# Fitting a minibinder to the toxin MqsR

A phenylalanine in a loop of MqsR, the toxin of a bacterial toxin-antitoxin pair, gave this site its most distinctive feature. Around it lay strands bearing leucine and valine, a pair of helical glutamates, and a loop rich in histidine and threonine.

Target sequence: MAPHNPLAKVRALAADEEACSFFSPVLEELRTRKLDTDDLRAIIQTELGEAHFSKSEPTRRHHPTTVSDYYSIWVDDCADWMFLKLLVTGADVLVVTSFKKDIDR

Starting binder, 73 residues: QQQHQHQTFEEAMRELVARTRRAMAAVRRAGGEGERERERRVRREFDRGVMRIFARFGDPDEDGYPVPADAAA

The two are predicted to dock like this:
Amino acid sequence: MAPHNPLAKVRALAADEEACSFFSPVLEELRTRKLDTDDLRAIIQTELGEAHFSKSEPTRRHHPTTVSDYYSIWVDDCADWMFLKLLVTGADVLVVTSFKKDIDR
Amino acid sequence: QQQHQHQTFEEAMRELVARTRRAMAAVRRAGGEGERERERRVRREFDRGVMRIFARFGDPDEDGYPVPADAAA
Repeated sequence: MAPHNPLAKVRALAADEEACSFFSPVLEELRTRKLDTDDLRAIIQTELGEAHFSKSEPTRRHHPTTVSDYYSIWVDDCADWMFLKLLVTGADVLVVTSFKKDIDR
Repeated sequence: QQQHQHQTFEEAMRELVARTRRAMAAVRRAGGEGERERERRVRREFDRGVMRIFARFGDPDEDGYPVPADAAA
């Protein structure tokens, strides 16, 4: 199984602070865990792999050009398995829509 | 002429990216004391803009898209 958004592109976008956007719940989760967006970008850039990928789903029925990829990854700084949900827009913005404890792990 | 008529999700995203790039370039061109703080504000406004576009063009999913803080009531 391969992610809908190519991981090489996701990693390249994560390296560029200006190409990334984070939903408010993601920012709040990072703050609660005493992390910042630089930390999350680094995880995506250097640690995220195809072994962590679980599935793809259309982001919404009304956004036919975006597909969300779901990942589960152990994050040492969180001491948790973390659910990570992200997509890439046609404007080449990496959008992280979820980052939270993966309760299925 | 109403700018948001017939606008698609991807058109809105491209316009937001273009506006953000122009705002950032202007901040960097002006430079000076406080440049990094002004850059951070531009980036925060970008994040809020992205969330508003998603809220405008989509239904909430089980994760619940956040409502932008200035739109919350």

All structures and binding outcomes here came from computation, and none was measured. The binder met the target with two helices and a following loop. Every change was made in the binder and judged against the reference, the best design up to that point.

## 1. Positions 9, 43, 46 and 54

In silico, combining aspartate in place of Phe9, isoleucine in place of Arg43, glutamine in place of Phe46 and methionine in place of Phe54 sharply lowered affinity. No reliable binding pose emerged. The phenylalanines had covered largely nonpolar target surface, and Arg43 had formed a salt bridge with the target's Glu17, but the loss could not be assigned to any one change.

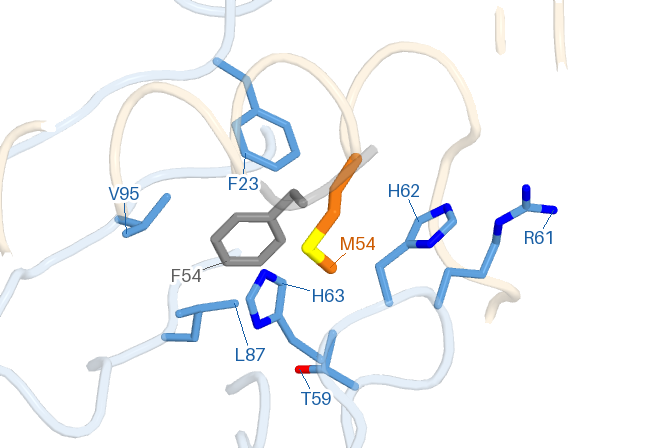
Methionine in place of Phe54 near the target's Phe23, Leu87 and Val95, with the old side chain gray, the new one orange and target residues blue. The close-ups each come from a single predicted structure, whose polar contacts are dashed; the description keeps to bonds found in a majority of the models.

## 2. Position 9

The predicted interaction suffered with serine in place of Phe9. The ring, on the first helix, had rested against the target's His63, Thr66 and Thr89. Serine touched and hydrogen-bonded to His63 alone, and the pose shifted. A small polar group apparently could not make up for the ring's broad coverage.

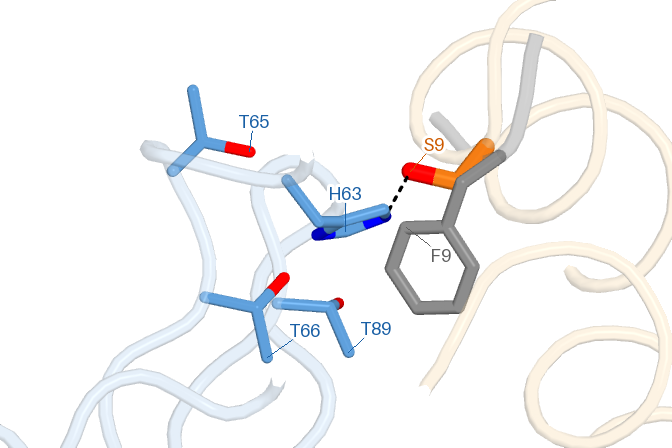
Serine in place of Phe9, with the target's His63, Thr66 and Thr89.

## 3. Position 54

With alanine in place of Phe54, modelled binding went down steeply. From the second helix, Phe54 had nestled among the target's Phe23, Leu87 and Val95. The variant had no dependable pose, suggesting that a methyl group left too much of this hydrophobic patch unfilled.

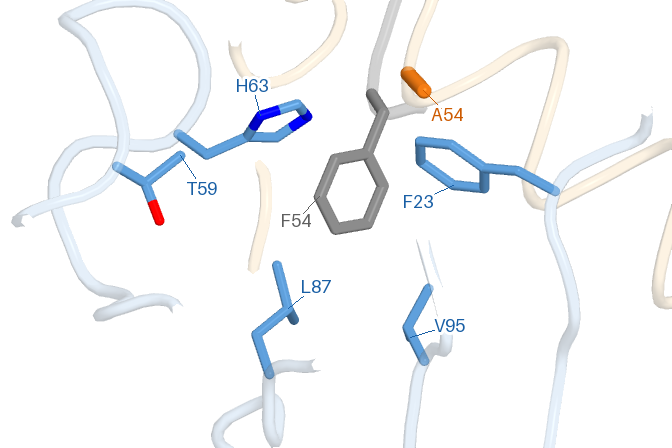
Alanine in place of Phe54, with the target's Phe23, Leu87 and Val95.

## 4. Positions 9, 13, 51 and 54

Serine in place of Phe9, valine in place of Met13, threonine in place of Met51 and threonine in place of Phe54 together greatly reduced computed affinity. No convincing complex formed. Met13 had lain against the target's Thr89 and Val93, and Met51 against its Phe23 and Ser24. Every replacement was shorter, so the packing probably thinned along both helices.

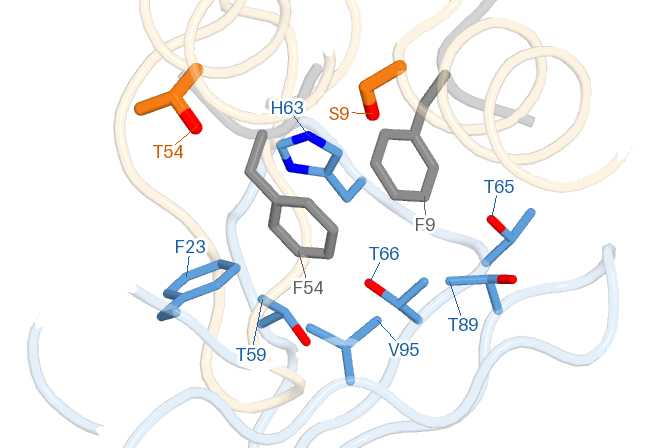
Serine in place of Phe9 and threonine in place of Phe54, overlaid on the reference pose near the target's Thr89 and Phe23.

## 5. Position 13

The modelled interaction suffered badly with phenylalanine in place of Met13. The ring still touched the target's Thr89 and Val93, but binder Arg43 lost its salt bridge to Glu17, and binder Asp47 its hydrogen bond to the Phe22 backbone. The rigid ring may have disturbed the seating of the second helix.

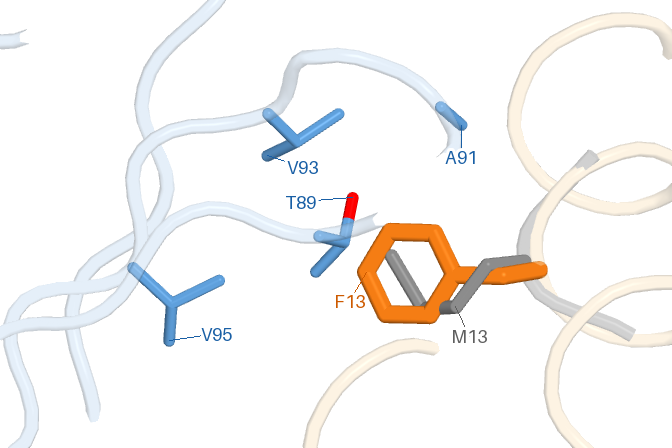
Phenylalanine in place of Met13, with the target's Thr89 and Val93.

## 6. Position 66

With phenylalanine in place of Pro66, predicted binding stayed about flat. This loop proline had touched the target's Phe23 and Pro25, whereas the new ring found no lasting partner. As the pose shifted, binder Arg43 gained a hydrogen bond to the target's Glu17 backbone and binder Glu10 lost one to Thr65. Gains and losses perhaps cancelled.

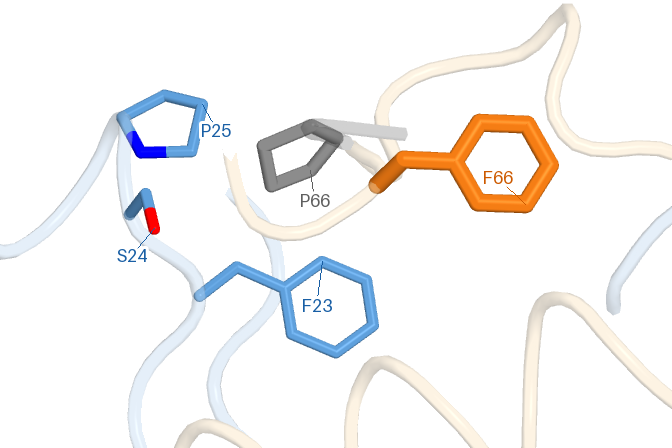
Phenylalanine in place of Pro66, with the target's Phe23 and Pro25.

## 7. Positions 46, 51, 54 and 57

In silico, methionine in place of Phe46, leucine in place of Met51, glutamate in place of Phe54 and serine in place of Phe57 jointly cut affinity heavily. The pose became uncertain. Phe46 had lain on the target's Ser21 and Val93, while Phe57 only grazed its His62 and His63. Burying a charge at position 54 was plausibly costly, though this was not tested alone.

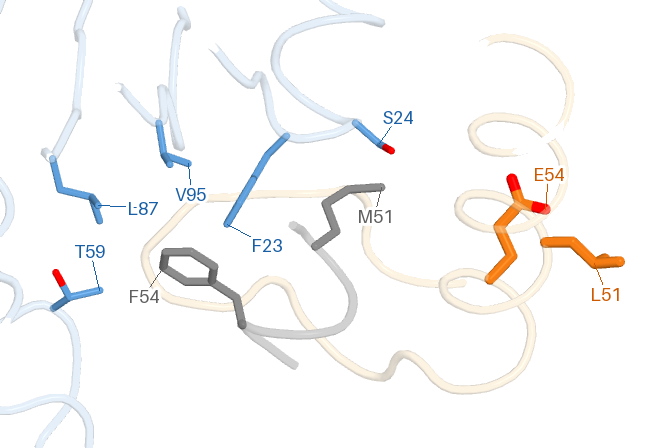
Glutamate in place of Phe54 and leucine in place of Met51, overlaid on the reference pose near the target's Phe23, Leu87 and Val95.

## 8. Position 43

The computed interaction suffered greatly with aspartate in place of Arg43. The salt bridge to the target's Glu17 gave way to neighbouring negative charges, which presumably repelled each other. Binder Phe9 also lost contact with the target's His63.

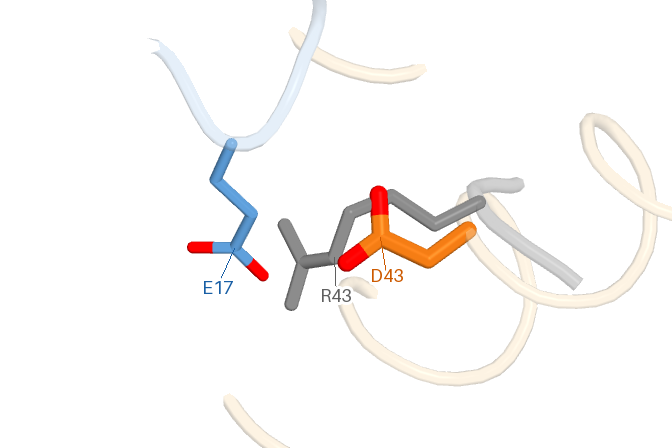
Aspartate in place of Arg43, with the target's Glu17.

## 9. Positions 14, 50, 54 and 57

With lysine in place of Arg14, leucine in place of Val50, leucine in place of Phe54 and tyrosine in place of Phe57, predicted binding fell steeply. No trustworthy pose remained. Arg14 had only brushed the target's Ala91, but Val50 had fitted against its Ser21 and Val95. These changes broadly preserved chemical character, so shape probably mattered too.

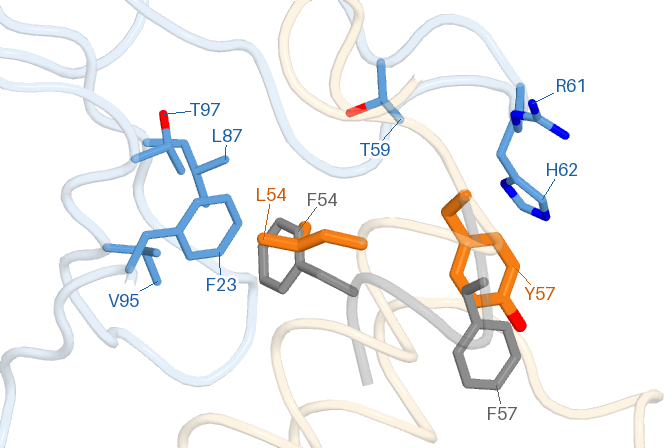
Leucine in place of Phe54 and tyrosine in place of Phe57, with the target's Phe23, His62 and Val95.

## 10. Position 60

In silico, phenylalanine in place of Pro60 raised affinity. The loop proline had made no stable contact, whereas the ring reached the target's Phe23, Thr59 and Arg60. Aromatic faces suit both other rings and the long side chain of arginine, which may explain the gain. The pose shifted, adding hydrogen bonds from binder Asp59 and Asp63 to the backbone of target Arg61 and Ser24, respectively, while binder Glu10 lost its bond to Thr65. This design became the reference.

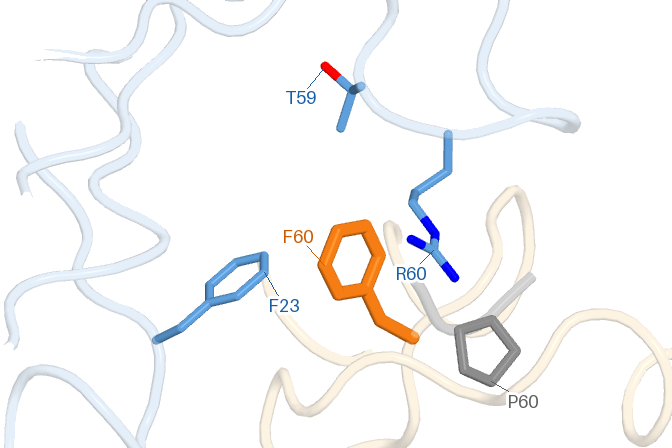
Phenylalanine in place of Pro60, with the target's Phe23, Thr59 and Arg60.

## 11. Position 58

The predicted interaction was essentially unaffected by leucine in place of Gly58. Glycine had skimmed the target's His62; leucine leaned on its His63 and bonded through the backbone to Arg60. However, the loop's recently gained hydrogen bonds disappeared, suggesting an even exchange. The change was not kept.

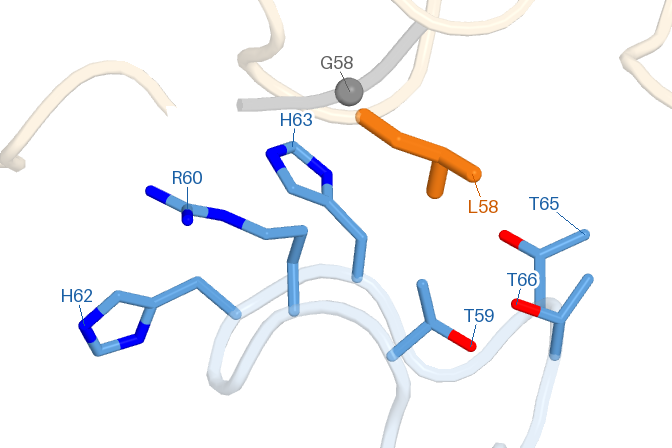
Leucine in place of Gly58, with the target's Arg60, His62 and His63.

## 12. Positions 14, 43, 51 and 59

With histidine in place of Arg14, glutamate in place of Arg43, arginine in place of Met51 and glutamate in place of Asp59, modelled binding dropped sharply. His14 settled against the target's Ala91, but Arg51 lost Ser24, and Glu59 lacked aspartate's salt bridge and hydrogen bond to target Arg61. Glu43 put a like charge beside the target's Glu17, echoing design 8, although its share of the loss was unknown.

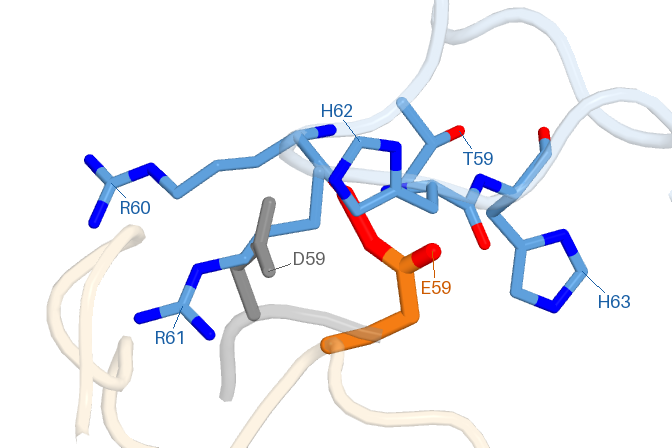
Glutamate in place of Asp59, with the target's Arg60 and Arg61.

## 13. Position 54

Valine in place of Phe54 greatly lowered computed affinity. It still touched the target's Phe23 but no longer reached Leu87 or Val95, and binder Asp47 lost its hydrogen bond to the Phe22 backbone. As with alanine, a small hydrophobic group seemed insufficient here.

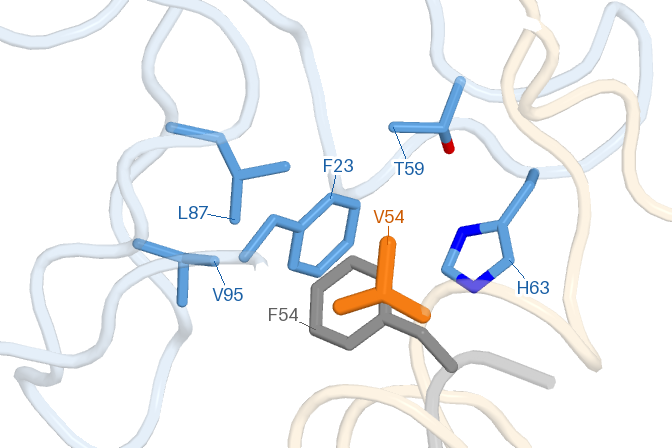
Valine in place of Phe54, with the target's Phe23, Leu87 and Val95.

## 14. Position 59

The modelled interaction was little affected by asparagine in place of Asp59. The neutral amide only brushed the target's Arg60 and Arg61, giving up the salt bridge and hydrogen bond. Those links apparently contributed little, and the reference stood.

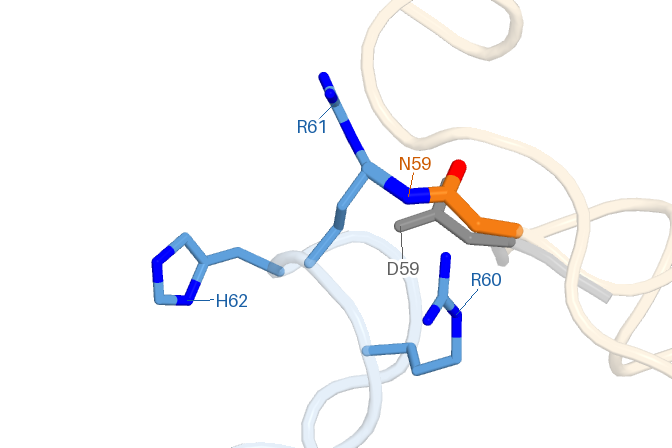
Asparagine in place of Asp59, with the target's Arg60 and Arg61.

## 15. Positions 45, 46, 58 and 59

With arginine in place of Glu45, tryptophan in place of Phe46, leucine in place of Gly58 and asparagine in place of Asp59, predicted binding went up. Trp46 kept phenylalanine's contacts with the target's Ser21 and Val93, while also touching Cys20 and hydrogen-bonding to its backbone. Leu58 rested on target His63, Asn59 made only glancing contacts, and position 45 had no steady partner before or after.

Tryptophan's larger ring and NH donor offered a plausible explanation, especially as the loop changes had each been neutral alone, but no design isolated it. All four changes passed into the new reference.

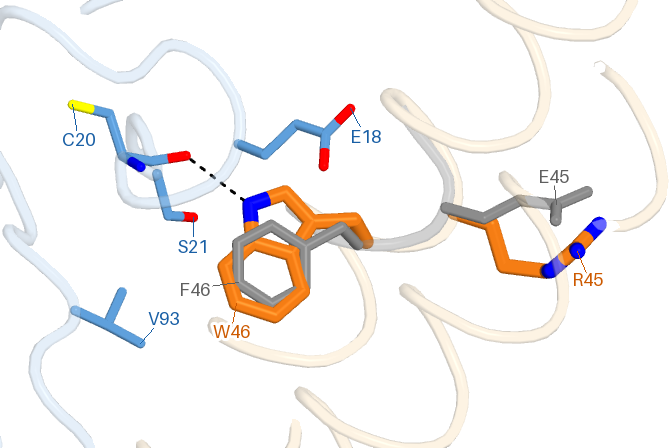
Tryptophan in place of Phe46 and arginine in place of Glu45, with the target's Glu18, Cys20, Ser21 and Val93.

## 16. Positions 9, 10, 57 and 59

In silico, arginine in place of Phe9, arginine in place of Glu10, tryptophan in place of Phe57 and glutamate in place of Asn59 together lowered affinity severely. No credible pose was found. Phe9 had covered the target's Thr65, Thr66 and Thr89, and Glu10 had hydrogen-bonded to the backbone of its Gly90 and Ala91. Arginines probably suited these roles poorly, though the other changes may have contributed.

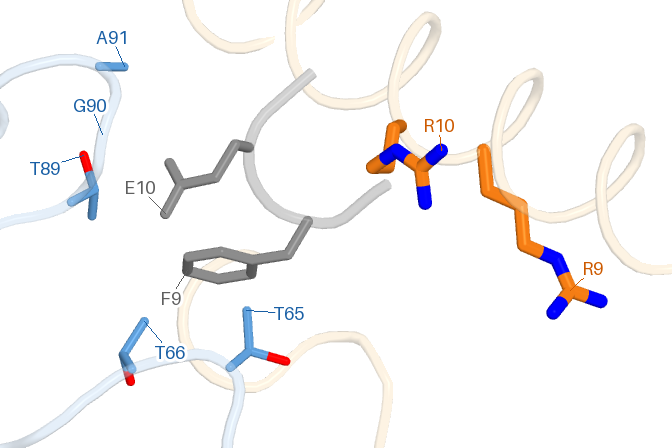
Arginine in place of both Glu10 and Phe9, overlaid on the reference pose near the target's Thr66, Thr89, Gly90 and Ala91.

## What MqsR wanted from a binder

Design 15 was the best overall, with a confidently modelled interface and far better predicted binding than the start. It carried Arg45, Trp46, Leu58, Asn59 and Phe60.

Final binder: QQQHQHQTFEEAMRELVARTRRAMAAVRRAGGEGERERERRVRRRWDRGVMRIFARFLNFDEDGYPVPADAAA

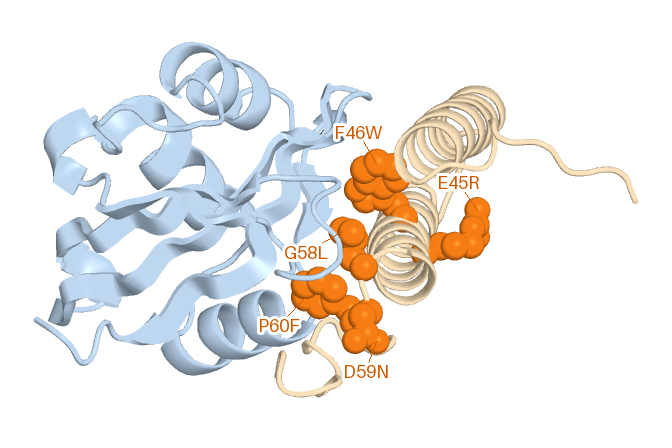
The final complex, with the target pale blue, the binder pale orange and side chains that differ from the start as orange spheres.

The predictions favored large aromatic side chains on the binder: Phe54 against the target's Phe23, Leu87 and Val95, Phe60 against its Phe23 and Arg60, and Phe9 over its threonines. They also favored flexible Met13 beside target Thr89 and Val93, and positive Arg43 opposite target Glu17. Trp46 by the target's Cys20 was supported only in combination. Binder Glu10, Asp47, Val50 and Met51 supplied further hydrogen bonds and packing but were never changed alone, while loop positions 58, 59 and 66 tolerated the single changes tried.

The changes to avoid, by these predictions, were shrinking Phe9 or Phe54, putting phenylalanine at position 13, and setting a negative charge opposite the target's Glu17.